# Exploring a minibinder for nucleoside 2-deoxyribosyltransferase

The target is a bacterial nucleoside 2-deoxyribosyltransferase.

Target sequence: MEDKGTPKVYLAVPIVNYYDSEITSLLGKILTDLGFEISSPWVLSGKDVGKTPEEIFFRDINAVKDSDILLAEISKPSHGVGMEVMQAYVSKKRIILVAREDSNISFLVRGIPGAILVEYSDYVDLEGKLRKILKEMTLL

Starting binder sequence: NRVYTKEELAAMSNDELLELLDDVLEENPQLEEERSFAGAMAQFFRSAQASGDPDDAENGREMFKFFLRLLMGVAAARAAAQ

This is the structural model for those sequences.
């Protein structure tokens, strides 16, 4: 019997200039309901403490490397989210990108090979699509 | 506007990679929004080289090479659309 650790998801959302607690809480709930561990728990509180920007970035990059899946909300541009997505690609992680249908998604992020892009019209649509994708990934 | 191969980038020094970023941005003024992000990537790359940890340095270099290929691809796609 293989008793592997809980699958880990790095939840990547903008924090510094914009923080949407509603979408972040929804994504967090979906992940925990499906049995994932969130390797970026600081995004759930929306704040960081006592660290330089470089220290925050390396902490975040290392947490991406320790995850199995990166889940990124990319409706609004964020340098941190973009870098985390690129780290996930280099580290050969599974990448799920969620974005509102009316958002202007950066071509740099859209160019990531093999990433799954989920465009959504509202939170009900997002939840239905994302739960299906995440369940399929756990069966692999 | 050409996209360097993985092999061509692997042969470049860290200083040459940083010069390539500067050249791509200078040659492609349409990448204005990307300039701020490119600056952050260059800063990350330099910090990783200065860390004293060879795994951090290697990871930073791999991320920067990947970013450069994405940026050059975006530049080429936008140039073709004009």
């Amino acid at each position: 019997m293989e008793d592997k650790g809980t699958p880990k998801v790095y939840l990547a959302v903008p924090i510094v200039n914009y923080y949407d607690s509603e979408i972040t809480s929804l994504l967090g709930k979906i992940l925990t309901d499906l049995g994932f561990e969130i390797s970026s728990p600081w995004v759930l509180s929306g704040k960081d403490v006592g660290k330089t920007p470089e220290e925050i970035f390396f902490r975040d990059i290392n947490a991406v490397k320790d995850s199995d899946i990166l889940l990124a909300e990319i409706s609004k541009p964020s340098h941190g989210v973009g870098m985390e997505v690129m780290q996930a690609y280099v580290s050969k992680k599974r990448i799920i990108l969620v974005a509102r249908e009316d958002s202007n998604i950066s071509f740099l992020v859209r160019g990531i090979p093999g990433a799954i892009l989920v465009e959504y019209s509202d939170y009900v649509d997002l939840e239905g699509k994302l739960r299906k994708i995440l369940k399929e990934m756990t069966l692999l | 506007n050409r996209v360097y191969t993985k092999e061509e980038l692997a042969a470049m020094s860290n200083d040459e990679l940083l010069e390539l970023l500067d050249d791509v941005l200078e040659e492609n003024p349409q990448l204005e929004e990307e300039r701020s992000f490119a600056g952050a990537m260059a800063q990350f790359f330099r910090s990783a080289q200065a860390s004293g940890d060879p795994d951090d340095a290697e990871n930073g270099r791999e991320m920067f090479k990947f970013f450069l290929r994405l940026l050059m691809g975006v530049a080429a796609a936008r140039a073709a659309a004009q």

Nothing here is measured experimentally; both structures and binding effects are computed predictions.

## Asn59→Pro and Arg78→Gln

Problem: In binder helix 4, Asn59 hydrogen-bonds to target Gln87, and Arg78 grazes target Phe107. What follows from Asn59→Pro with Arg78→Gln?

Solution: The pair is predicted to weaken binding greatly, so the starting design remains the parent sequence. No reliable complex emerges. Proline cannot make asparagine's side-chain hydrogen bond and may distort the helix.

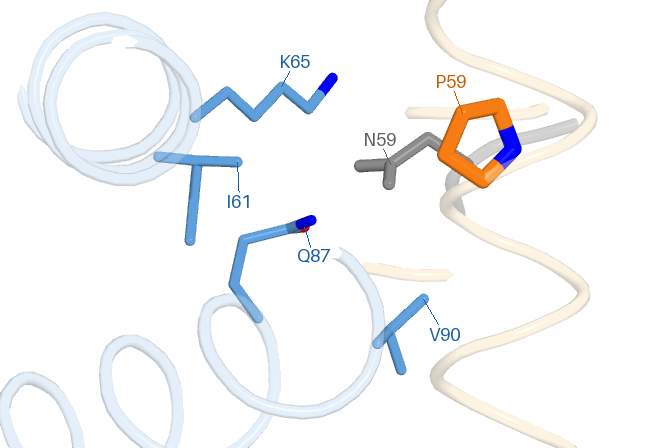
Asn59→Pro near target Gln87, with the old side chain gray, the new one orange and target residues blue. These views use one predicted model apiece and draw its polar contacts as dashes; the text counts only contacts that most of the models share.

## Phe37→Trp and Asn59→Ser

Problem: Phe37, in binder helix 3, nestles against target His79, Gly82, Met83, Met86 and Leu108, while Asn59 bonds to target Gln87. How do Phe37→Trp and Asn59→Ser fare?

Solution: They are predicted to impair binding severely, leaving the binder's placement uncertain. Tryptophan may overfill the site, or serine may fall short of target Gln87.

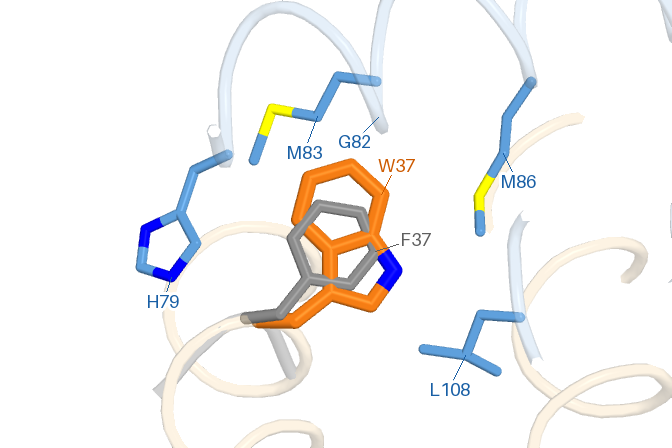
Phe37→Trp overlaid on the parent's pose, near target His79, Met83 and Met86.

## Phe67→Leu and Leu70→Lys

Problem: In binder helix 4, Phe67 contacts target Met86 and Leu108, and Leu70 rests on target Gly111. What do Phe67→Leu and Leu70→Lys do?

Solution: This variant is predicted to weaken binding and has no dependable docked structure. A lost ring and a charge beside nonpolar residues are both plausible costs.

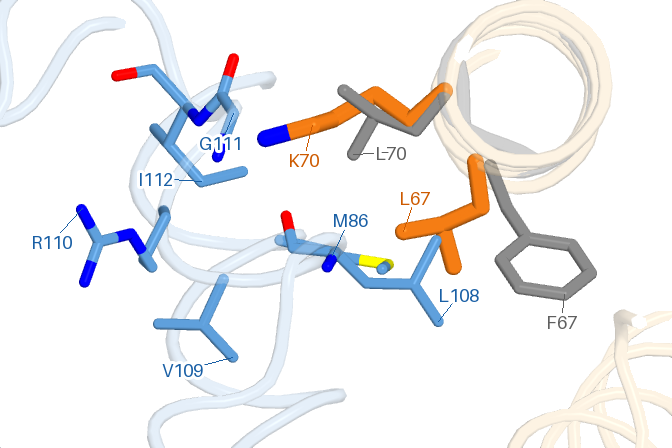
Phe67→Leu and Leu70→Lys overlaid on the parent's pose, near target Met86, Leu108 and Gly111.

## Ala40→Gly and Phe66→Asp

Problem: Binder Ala40 (helix 3) brushes target His79 and Met83; Phe66 (helix 4) covers target Met86, Tyr89, Val90, Ile112 and Pro113. What happens with Ala40→Gly and Phe66→Asp?

Solution: Together they are predicted to impair binding. The binding geometry is unresolved, but glycine may loosen the helix, and aspartate probably suits this hydrophobic patch poorly.

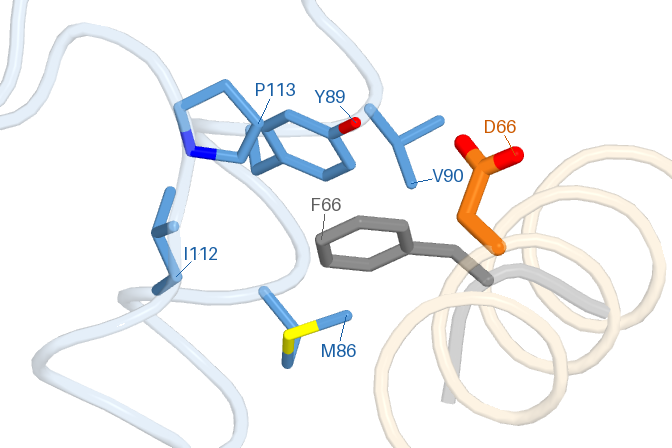
Phe66→Asp beside target Met86, Tyr89 and Val90.

## Asp56→Ile and Arg78→Lys

Problem: Along binder helix 4, Asp56 just reaches target Lys65, and Arg78 skims target Phe107. How does binding respond to Asp56→Ile and Arg78→Lys?

Solution: The variant is predicted to strengthen binding and becomes the parent sequence. Ile56 packs against target Phe58, Lys78 against target Phe107, and binder Met63 gains target Met83. Covering the two aromatic rings with aliphatic carbons probably helps, though neither substitution is tested alone.

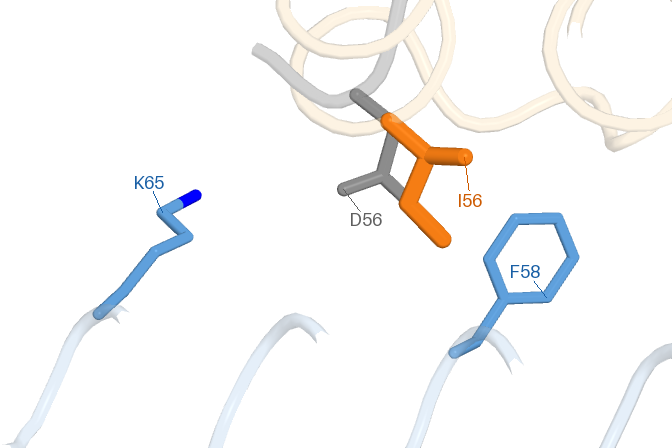
Asp56→Ile near target Phe58 and Lys65.

## Phe66→Leu and Lys78→Arg

Problem: Binder Phe66 now meets target Met86, Tyr89, Val90 and Pro113, and Lys78 lies on target Phe107. What comes of Phe66→Leu with Lys78→Arg?

Solution: These substitutions are predicted to weaken binding. Leu66 misses target Pro113, Arg78 only grazes target Phe107, and binder Phe67 and Val74 lose target Leu108. Thinner hydrophobic packing is a likely cause.

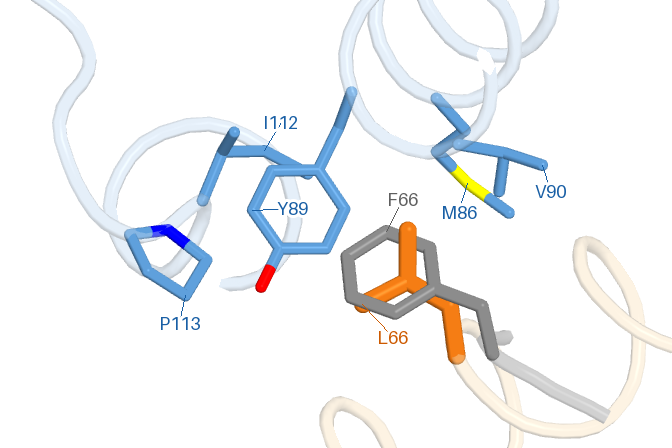
Phe66→Leu among target Met86, Tyr89 and Pro113.

## Ile56→Leu and Phe66→Trp

Problem: Binder Ile56 touches target Phe58, while Phe66 occupies the patch around target Tyr89. What is the effect of Ile56→Leu and Phe66→Trp?

Solution: The combination is predicted to impair binding sharply, and no trustworthy pose results. Both residues remain hydrophobic, so shape may be the issue, perhaps tryptophan's bulk.

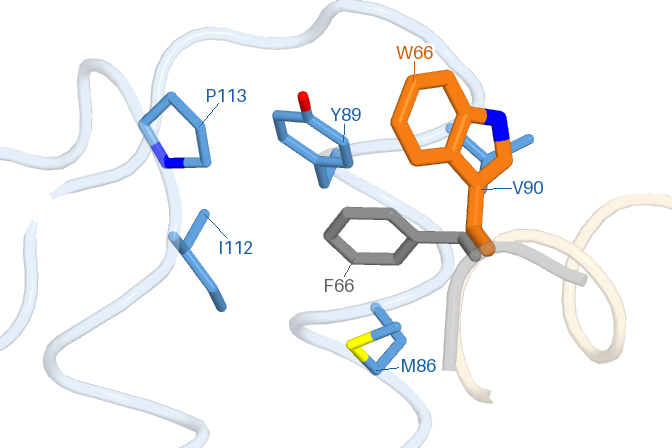
Phe66→Trp beside target Met86, Tyr89 and Val90.

## Ser36→Pro and Val74→Leu

Problem: Binder Ser36 (helix 3) hydrogen-bonds to target His79; Val74 (helix 4) contacts target Phe107 and Leu108. Where do Ser36→Pro and Val74→Leu lead?

Solution: They are predicted to weaken binding greatly, with no well-defined complex. Proline removes the hydroxyl and may strain the helix, while leucine may crowd valine's site.

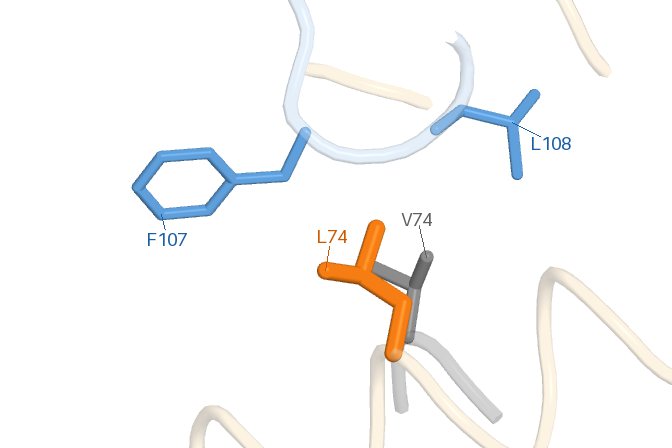
Val74→Leu near target Phe107 and Leu108.

## Ser36→Glu and Leu70→Ile

Problem: Binder Ser36 bonds to target His79, and Leu70 sits against target Leu108 and Gly111. What should we expect from Ser36→Glu with Leu70→Ile?

Solution: This pair is predicted to impair binding severely. Glu36 touches target His79 without the hydrogen bond, Ile70 trades target Gly111 for Phe107, and binder Val74 loses target Leu108. The missing bond or isoleucine's different branching could be responsible.

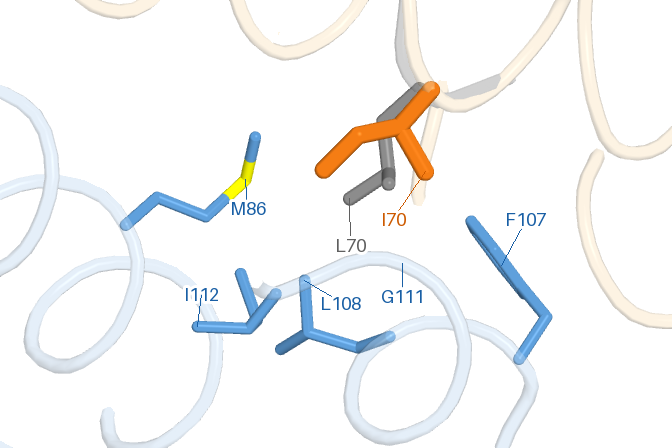
Leu70→Ile near target Phe107, Leu108 and Gly111.

## Glu34→Leu and Val74→Phe

Problem: Binder Glu34 (helix 3) leans on target Leu108, and Val74 on target Phe107 and Leu108. How do Glu34→Leu and Val74→Phe perform?

Solution: Binding is predicted to weaken sharply, and the binder cannot be placed reliably. A phenyl ring may not fit where valine does, although losing the glutamate could also matter.

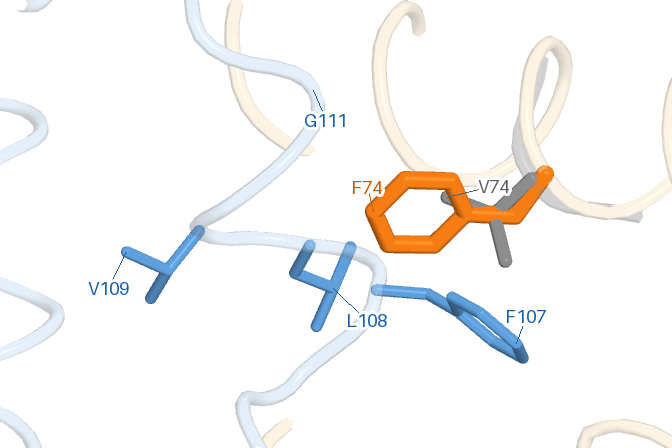
Val74→Phe overlaid on the parent's pose, near target Phe107 and Leu108.

## Glu62→Lys

Problem: Glu62, in binder helix 4, makes glancing contact with target Val90. What does the charge reversal Glu62→Lys do?

Solution: It is predicted to improve binding and joins the parent sequence. Lys62 also only brushes target Val90, so contacts do not explain the gain. Longer-range electrostatics is one possibility.

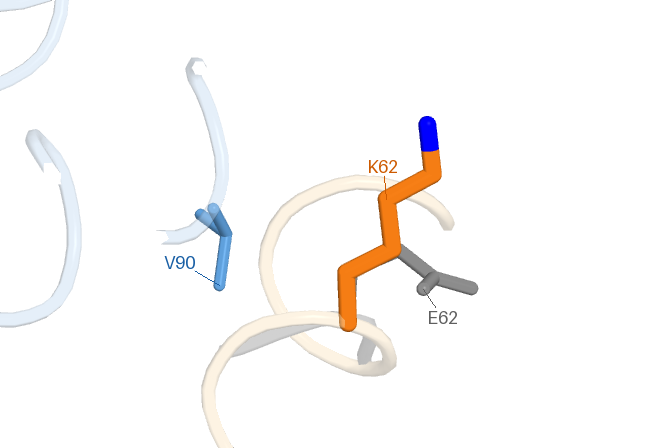
Glu62→Lys beside target Val90.

## Phe66→Tyr

Problem: Binder Phe66 contacts target Met86, Tyr89, Val90, Ile112 and Pro113. What difference does the added hydroxyl of Phe66→Tyr make?

Solution: On its own, it is predicted to impair binding. Tyr66 loses target Pro113, and binder Glu34, Phe67 and Val74 all lose target Leu108. Accommodating the hydroxyl may shift the binder enough to disturb packing elsewhere.

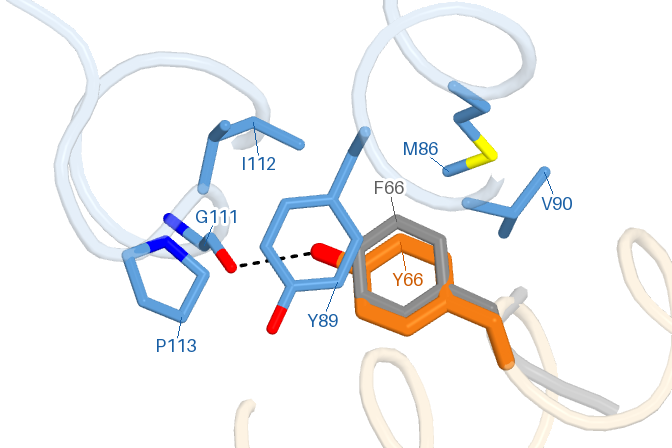
Phe66→Tyr among target Tyr89, Ile112 and Pro113.

## Tyr4→Pro and Phe44→Leu

Problem: Binder Tyr4, in a loop, has no lasting target contact; Phe44, in helix 3, meets target Phe57 and Met83. What results from Tyr4→Pro and Phe44→Leu?

Solution: The pair is predicted to strengthen binding, and both enter the parent sequence. Pro4 makes no steady contact either, while Leu44 reaches target Glu54, Phe57, Phe58 and Met83. Binder Ser47 and Ala48 gain target Phe58, and binder Met63 gains target Phe57. In exchange, binder Met41 loses target Met83 and Met86, and binder Phe67 loses target Met86. The smaller leucine may let helix 3 settle closer, though Pro4 could contribute.

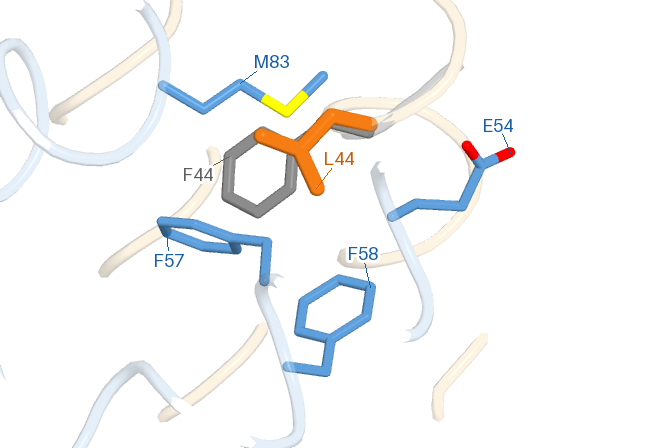
Phe44→Leu near target Glu54, Phe57, Phe58 and Met83.

## Phe66→Tyr and Leu70→Thr

Problem: Binder Phe66 covers the patch around target Tyr89, and Leu70 now contacts target Met86, Leu108, Gly111 and Ile112. How does Phe66→Tyr fare alongside Leu70→Thr?

Solution: This variant is predicted to weaken binding greatly and lacks a convincing pose. Two hydroxyls in a nonpolar region, with less bulk at position 70, may be the cause.

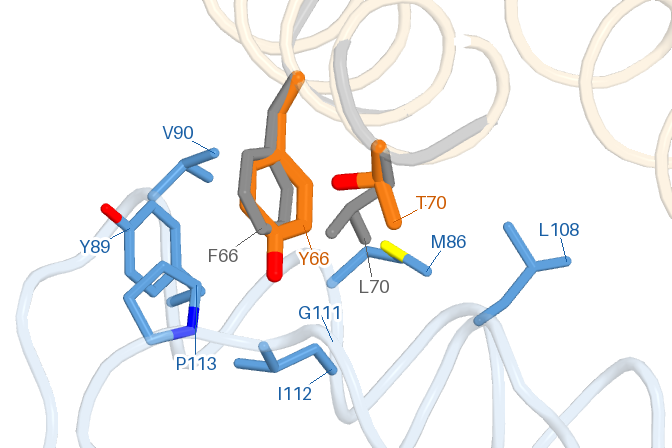
Phe66→Tyr and Leu70→Thr overlaid on the parent's pose, near target Met86, Tyr89 and Leu108.

## Leu70→Gln and Leu71→Val

Problem: Binder Leu70 spans target Met86, Leu108, Gly111 and Ile112, and its neighbor Leu71 touches target Leu108. What follows from Leu70→Gln and Leu71→Val?

Solution: They are predicted to impair binding severely, leaving the docking uncertain. Burying glutamine's amide is probably costly, and valine may not reach target Leu108.

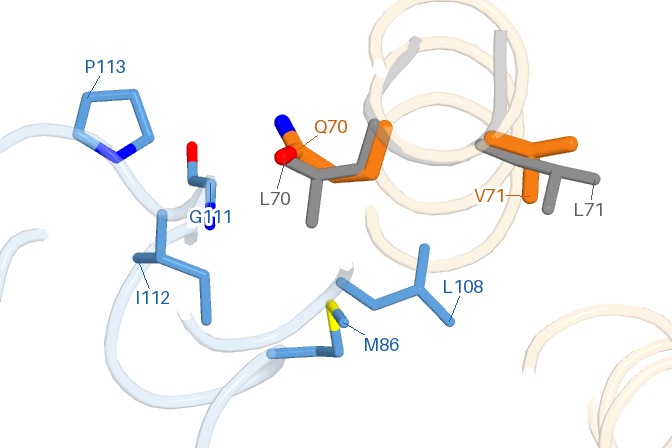
Leu70→Gln and Leu71→Val overlaid on the parent's pose, near target Leu108 and Ile112.

## Glu33→Pro and Ser36→Glu

Problem: In binder helix 3, Glu33 skims target Asn104 and Phe107, and Ser36 bonds to target His79. What do Glu33→Pro and Ser36→Glu bring?

Solution: Binding is predicted to weaken greatly. Pro33 has no stable contact, Glu36 only grazes target His79, binder Leu44 loses target Glu54 and Phe58, and binder Ser47 also loses target Phe58. The lost hydrogen bond or the proline may unseat the helix.

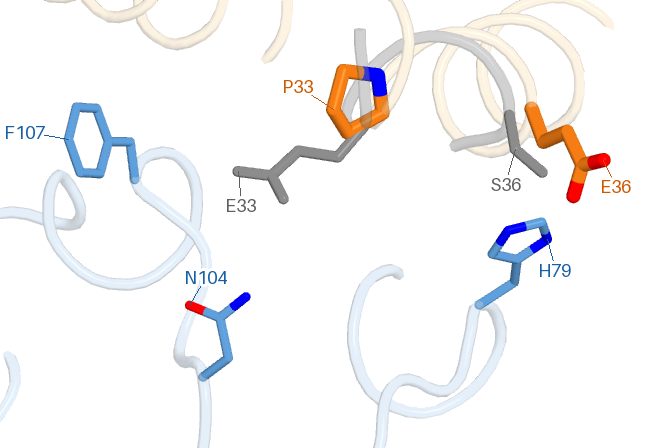
Glu33→Pro and Ser36→Glu near target His79, Asn104 and Phe107.

## Ile56→Phe and Phe66→His

Problem: Binder Ile56 rests on target Phe58, and Phe66 on target Met86, Tyr89, Val90, Ile112 and Pro113. What happens with Ile56→Phe and Phe66→His?

Solution: The combination is predicted to impair binding sharply. Phe56 keeps target Phe58, but His66 retains only target Tyr89 and Val90. Binder Glu34 loses target Leu108, and binder Leu44 loses target Glu54 and Phe58, although binder Glu33 gains a hydrogen bond to target Phe107's backbone. The smaller, more polar histidine probably fills its site poorly.

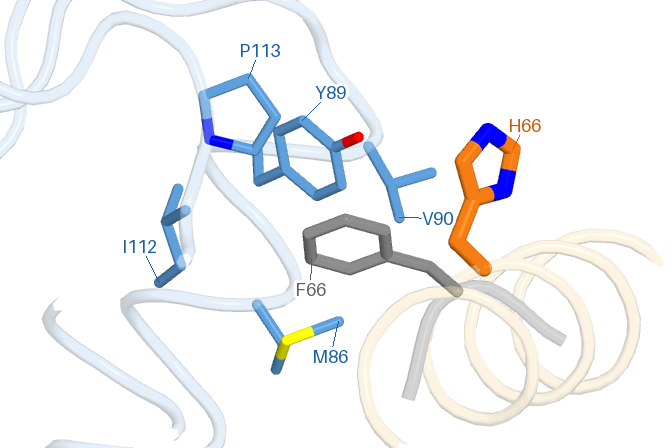
Phe66→His among target Met86, Tyr89 and Val90.

## What this target wants

The best design carries Tyr4→Pro, Phe44→Leu, Asp56→Ile, Glu62→Lys and Arg78→Lys. Together they are predicted to improve binding greatly over the start, with a confidently modelled interface.

Final binder sequence: NRVPTKEELAAMSNDELLELLDDVLEENPQLEEERSFAGAMAQLFRSAQASGDPDIAENGRKMFKFFLRLLMGVAAAKAAAQ

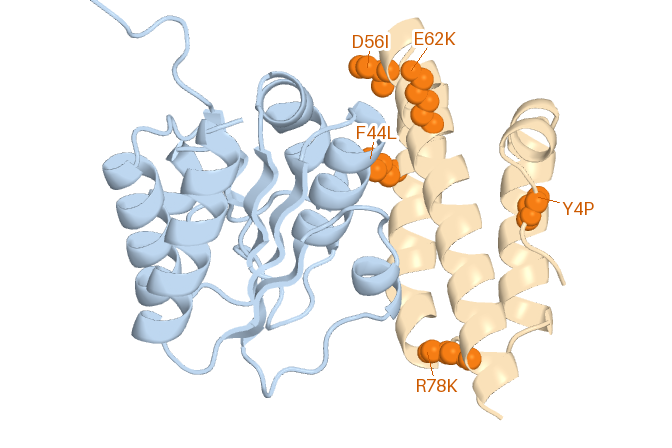
The final complex, with the target pale blue, the binder pale orange and changed side chains as orange spheres.

The predictions favor a closely fitted hydrophobic face: binder Phe37 and Leu70 against target Met86 and Leu108, Phe66 among target Tyr89, Val90 and Pro113, and a compact Val74 beside target Phe107. They also favor aliphatic Leu44 and Ile56 around target Phe58, lysines at binder positions 62 and 78, and hydrogen bonds from binder Ser36 and Asn59 to target His79 and Gln87, respectively.

They disfavor proline in the contacting helices, polar or reshaped side chains at binder positions 66 and 70, and extra bulk at 37 and 74. Only Glu62→Lys and Phe66→Tyr are tested alone, so the other preferences are inferences from paired substitutions.